# Shaping a helical minibinder against an anti-sigma F factor antagonist

The target, an anti-sigma F factor antagonist from unclassified Eubacteriales: MKLVYKCIGKNMVVKFIGEIDHHQSKTVREEIDSVIYNDNIKNIIFDFSNVDFMDSSGIGMILGRYKKVEDKDGKIFLVNVRGNLDDIFKISGLYSVAQKYNTVSEALEVV

The starting binder, 84 residues long: QIEIEINEDEDVDEIFDKIFEVIVEIQLELYKIMQKLAERIEGNPELRRKLERIMKRLLEKQEEAFQEVFRLQKEVKKAEKKQQ

Structure prediction before any mutation:
């Protein structure tokens, strides 16, 4: 698994390449948190175009990032969510705190 | 007497990330078990509808729990700032 990101203003666009499991979630958390702090990020857009599966540790990581940006009136966006991943996010309750959009561009229009 | 050891090995946010992970894990495991039950009652539409209603209610309660945990996280962080 590899994390690729870029910052556009106070928006962090995060793309995962590969699957996120328990062993990788901590490293991803630490990297995202570092960027949030160093670049004063307000909103996070998670791009799942290369992700077919995520376990509870990955979803928990996203939920924790919601709290970090929510403190700054920021939001979490989930884009390119496909197939079984959409079902997993629904079942886990993730959509109660994060907004689903089709593309990165659509999410960036509402920030 | 139970105290949260906040400033030793993990910050408050790391502790709460673990809480969220556990809550999600419980929900995903519950869903798997409920799906096995749904398979066993596949031929009974009335029981299937009742099961679906129960699953929807459980998800609603989990979402409420997320909000309560988020509020607690905010209160804990606020209490830490006052003690500085």
């Amino acid at each position: 698994m590899k994390l690729v990101y870029k910052c556009i203003g106070k928006n962090m666009v995060v793309k995962f390449i590969g699957e996120i499991d328990h062993h990788q979630s901590k490293t991803v958390r630490e990297e995202i948190d570092s960027v949030i702090y160093n670049d004063n990020i307000k909103n996070i857009i998670f791009d799942f175009s290369n992700v077919d599966f995520m376990d509870s540790s990955g979803i928990g990581m996203i939920l924790g990032r919601y709290k970090k940006v929510e403190d700054k009136d920021g939001k979490i966006f989930l884009v390119n969510v496909r197939g079984n991943l959409d079902d997993i996010f629904k079942i886990s309750g993730l959509y109660s705190v994060a907004q689903k959009y089709n593309t990165v561009s659509e999410a960036l229009e509402v920030v | 007497q139970i105290e949260i050891e906040i400033n030793e090995d993990e910050d408050v946010d790391e502790i709460f990330d673990k809480i969220f992970e556990v809550i999600v894990e419980i929900q995903l495991e519950l869903y798997k078990i409920m799906q096995k039950l749904a398979e066993r009652i596949e031929g009974n539409p009335e029981l299937r509808r009742k099961l679906e209603r129960i699953m929807k209610r459980l998800l609603e309660k989990q979402e409420e729990a997320f909000q309560e945990v988020f509020r607690l996280q905010k209160e804990v962080k606020k209490a830490e700032k006052k003690q500085q």

The site is mostly helical. It combines a largely nonpolar patch, including the target's Ile59, Leu63 and Ile91, with charged neighbors such as Arg29, Arg65 and Lys67. The binder covers it with two helices. All structures and binding effects here are computational inferences, not observations.

Each trial alters the best binder so far, called the current lead.

## Helix 1 around the target's Ser56

Trial 1 changes glutamate 25 to valine, and computed binding goes down. The binder's Glu25 packs against the target's Ser56 and hydrogen-bonds to it. Valine is shorter and cannot make that bond, which probably explains the decline.

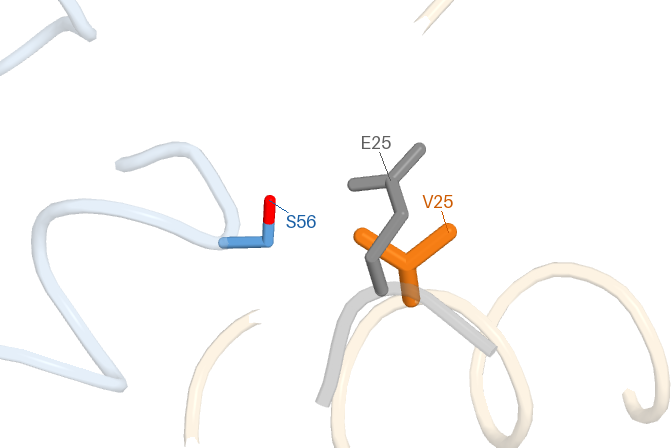
Glutamate 25 to valine beside Ser56, with the old side chain gray, the new one orange and target residues blue. Here and below, any dashes link polar atoms that lie close in one sampled model; some don't hold up in repeat predictions, and the text doesn't count them.

Trial 2, leucine 28 to tyrosine, is disfavored by the calculation. Leucine rests on the target's Ser56 and Ile91. Tyrosine keeps Ser56 but trades Ile91 for Ile88 and Ser92, and the binder's Gln27 also leaves Ile91. The ring may be too bulky here.

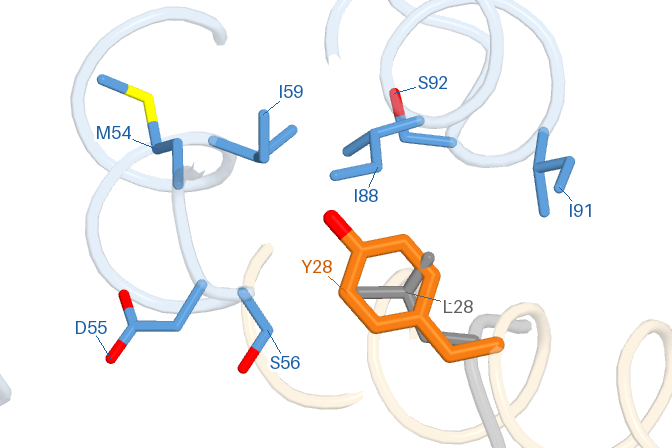
Leucine 28 to tyrosine near the target's Ser56, Ile88, Ile91 and Ser92.

Trial 3 pairs glutamate 21 to methionine with leucine 59 to alanine, and predicted affinity is essentially unchanged. Methionine preserves packing on the target's Ser56 and Ser57 but gives up a hydrogen bond to His22. On helix 2, alanine removes only glancing contacts. The starting design remains the current lead.

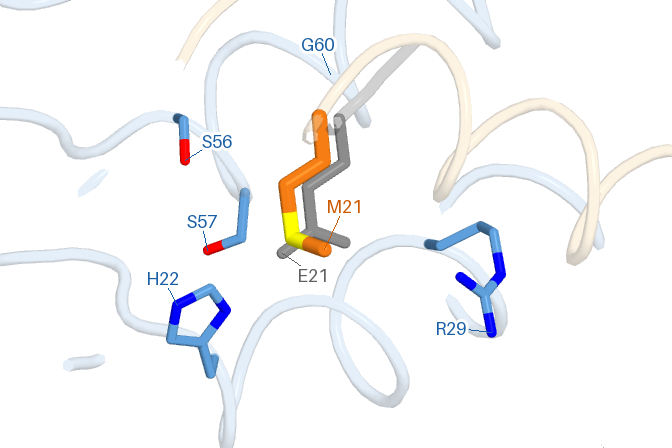
Glutamate 21 to methionine near the target's His22, Ser56 and Ser57.

Trial 4 combines glutamate 21 to alanine with methionine 55 to phenylalanine, and is predicted to stabilize the complex. Alanine only brushes the target's Ser56, Ser57 and Gly60, while phenylalanine reaches toward Ile91, a light contact that methionine lacks. The binder's Glu14 also gains a salt bridge to the target's Arg29. Either substitution could be responsible, and both enter the current lead.

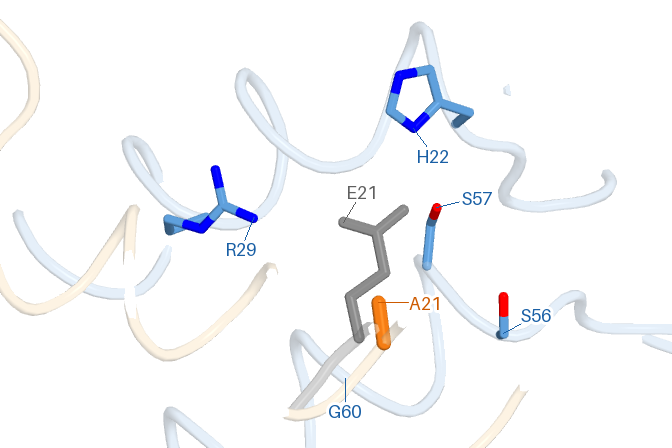
Glutamate 21 to alanine near the target's His22, Ser56, Ser57 and Gly60.

With alanine 21 to lysine in trial 5, predicted affinity decreases. Lysine restores packing on the target's Ser56 and Ser57, so more contact is not automatically better. A long, positive side chain may be costly to accommodate in this spot.

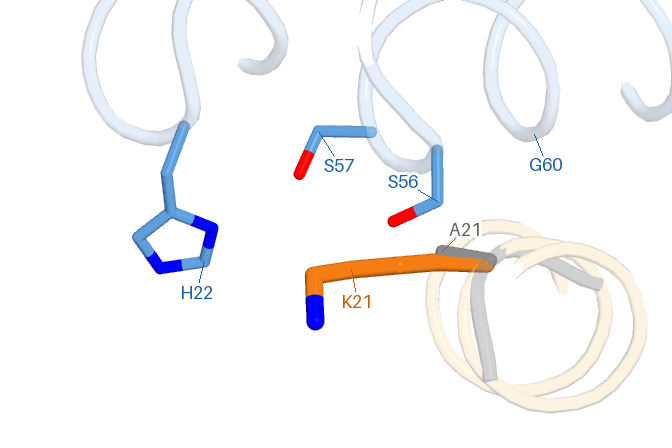
Alanine 21 to lysine near the target's Ser56 and Ser57.

## The target's Ser92 backbone and arginine pair

Trial 6 shortens glutamine 62 to asparagine on helix 2, and the calculation favors it. Both amides hydrogen-bond to the backbone of the target's Ser92. The shorter one may draw the surfaces together, since the binder's Leu28 now packs on Ser92 too. Asn62 joins the current lead.

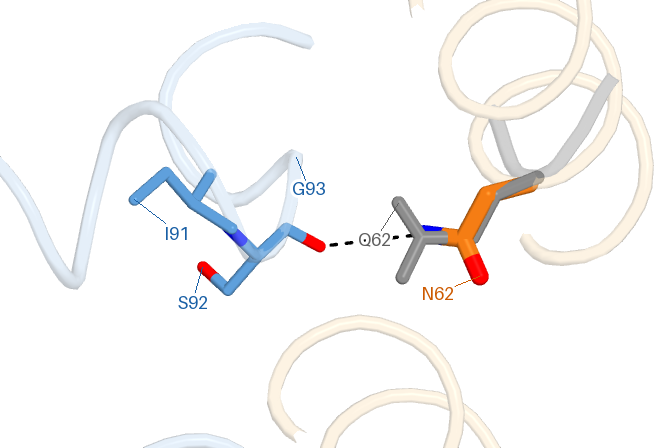
Glutamine 62 to asparagine beside the target's Ile91, Ser92 and Gly93.

In trial 7, aspartate 17 to glutamate plus tyrosine 31 to leucine leaves the binder much less likely to bind, by the model. In the current lead, these helix 1 residues form a salt bridge with the target's Arg65 and pack on its Ile91, respectively. The variant has no reliable predicted placement, so its contacts cannot be interpreted.

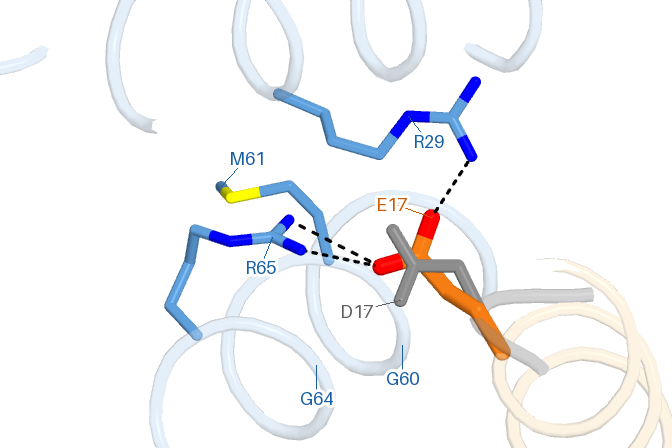
Aspartate 17 to glutamate, with the target's Arg29 and Arg65.

Trial 8 makes aspartate 17 to glutamate alongside phenylalanine 66 to leucine, and computed binding goes down. Glutamate bridges to the target's Arg29 as well as Arg65. On helix 2, leucine only grazes the target's Leu63 and Gly93, where phenylalanine packs. Either substitution could contribute.

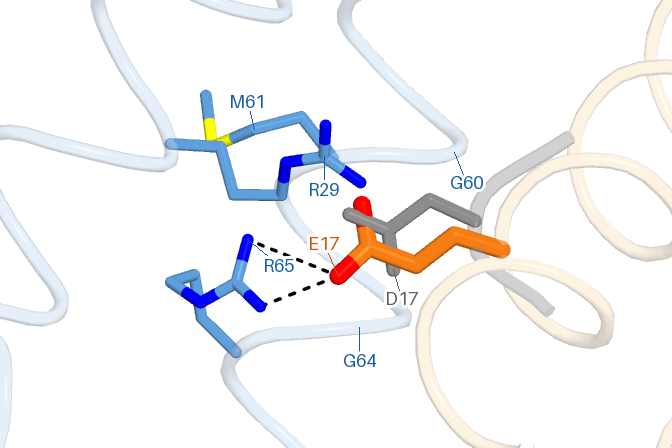
Aspartate 17 to glutamate near the target's Arg29, Gly64 and Arg65.

Trial 9 tests aspartate 17 to glutamate alone, and it is predicted to destabilize the complex. Glutamate again reaches both target arginines, but the binder's Phe20 loses its packing on the target's Gly60, as it does in trial 8. The extra methylene may push helix 1 slightly away, outweighing the added salt bridge.

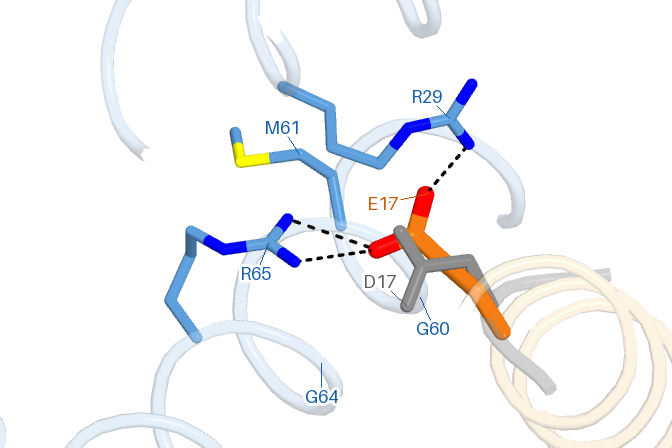
Aspartate 17 to glutamate near the target's Arg29, Met61 and Arg65.

## Helix 2 along the target's Leu63 and Lys67

Trial 10 couples leucine 47 to lysine with phenylalanine 66 to leucine, and predicted affinity decreases. Position 47 makes no lasting target contact either way, while position 66 loses its hold on the target's Leu63 and Gly93. The missing ring is the likelier cause, though lysine could affect the binder's own fold.

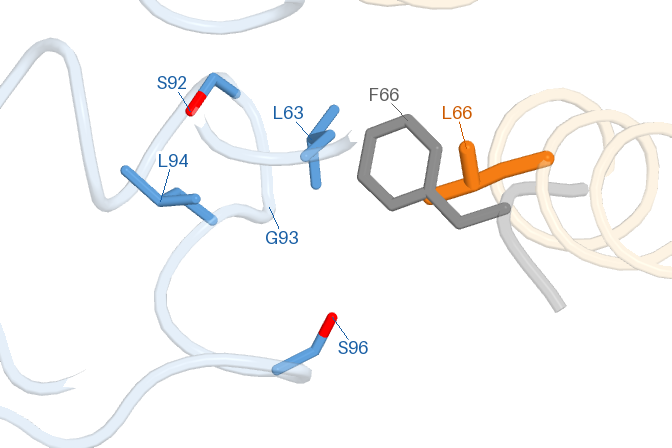
Phenylalanine 66 to leucine near the target's Leu63 and Gly93.

Trial 11 reverses a charge, lysine 74 to aspartate, and computed binding goes up. Lysine sits at the fringe of the target's Lys67, whereas aspartate forms a salt bridge with it. The binder's Lys77 also pairs with the target's Asp71. These attractions apparently outweigh placing the new carboxylate near Asp71, and Asp74 is carried into the current lead.

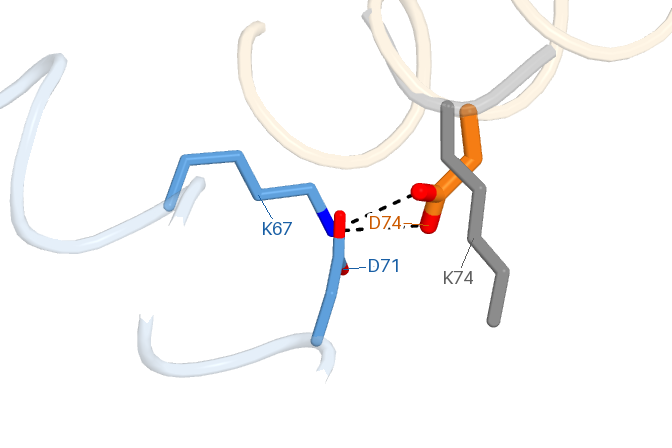
Lysine 74 to aspartate beside the target's Lys67 and Asp71.

Trial 12, leucine 28 to isoleucine with phenylalanine 66 to leucine, is disfavored by the calculation. Isoleucine keeps the target's Ile88 and Ile91 but loses Ser92, and leucine again makes only faint contact with the target's Leu63 and Gly93. Both remain hydrophobic, which suggests that shape matters too.

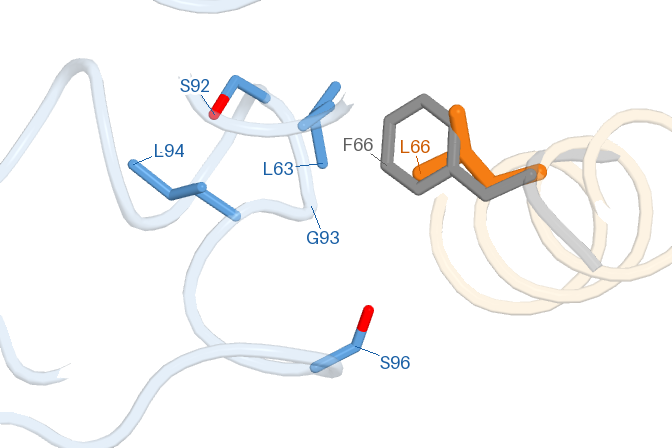
Phenylalanine 66 to leucine near the target's Leu63, Ser92 and Gly93.

## The target's Ile91 and the surface around Gly60

Trial 13 changes tyrosine 31 to leucine and arginine 71 to lysine, making the design less likely to bind, by the model. Leucine still packs on the target's Ile91, and binder position 71 stays off the interface. These local contacts do not explain the result, although elsewhere the binder's Lys77 loses its salt bridge.

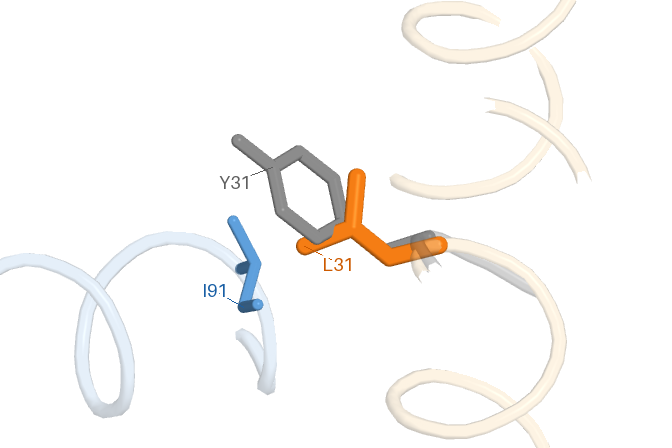
Tyrosine 31 to leucine beside the target's Ile91.

Trial 14 applies aspartate 17 to glutamate and tyrosine 31 to leucine to the current lead, now carrying Asp74, and predicted affinity decreases sharply. Glutamate reaches the target's Arg29 and Arg65 and leucine retains Ile91, but the binder's Phe20 again slips off the target's Gly60. The drop exceeds that from glutamate alone on the previous lead, suggesting that losing tyrosine adds to the cost.

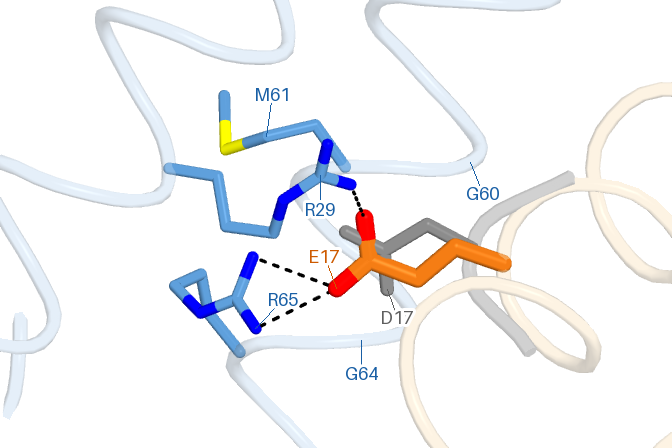
Aspartate 17 to glutamate beside the target's Arg29, Gly64 and Arg65.

In trial 15, phenylalanine 20 to tyrosine with phenylalanine 66 to leucine is predicted to destabilize the complex. Tyrosine preserves packing on the target's Gly60, Leu63 and Gly64, while leucine keeps Leu63 but loses Gly93. Every variant with leucine at position 66 fares worse, so the added hydroxyl is not necessarily at fault.

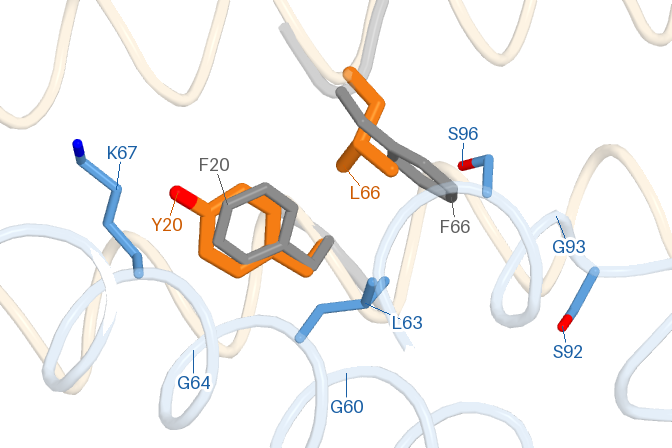
Phenylalanine 20 to tyrosine and phenylalanine 66 to leucine near the target's Gly60, Leu63, Gly64 and Gly93.

Trial 16 joins tyrosine 31 to leucine with glutamate 63 to alanine, and computed binding goes down. Leucine stays on the target's Ile91, but on helix 2, alanine scarcely reaches the target's Ser96, where glutamate packs. The two effects cannot be separated.

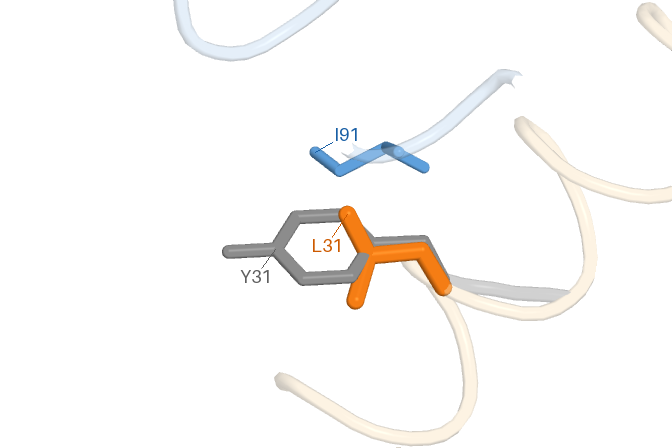
Tyrosine 31 to leucine against the target's Ile91.

## The whole interface

The best design is the one from trial 11: QIEIEINEDEDVDEIFDKIFAVIVEIQLELYKIMQKLAERIEGNPELRRKLERIFKRLLEKNEEAFQEVFRLQDEVKKAEKKQQ

It carries Ala21, Phe55, Asn62 and Asp74. The calculation strongly favors it over the start, and its interface is predicted with confidence.

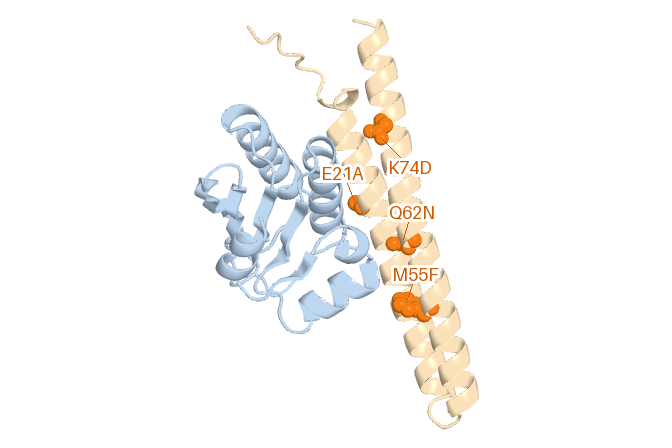
The final complex, with the target pale blue, the binder pale orange and side chains that differ from the start as orange spheres.

## What this target wants

At the center, the predictions favor aromatic rings at binder positions 20 and 66, lying over the target's Leu63 and nearby glycines, whose lack of side chains lets a ring come close. The binder's Leu28 and Tyr31 cover the target's Ile91. Its Phe70, never varied, packs on the target's Tyr66, Lys67 and Val97.

Around that center, the predictions favor polar side chains of the right reach: Asp17 for the target's Arg65, Glu25 for its Ser56, Asn62 for its Ser92 backbone and Asp74 for its Lys67. Alanine at binder position 21 is favored together with Phe55.

The calculations argue against glutamate at binder position 17, lysine at 21, valine at 25 and tyrosine at 28. Leucine at 31 or 66 is also consistently disfavored, though neither is tested alone. Here, an added contact is no guarantee of better predicted binding, especially when it disturbs the packing next door.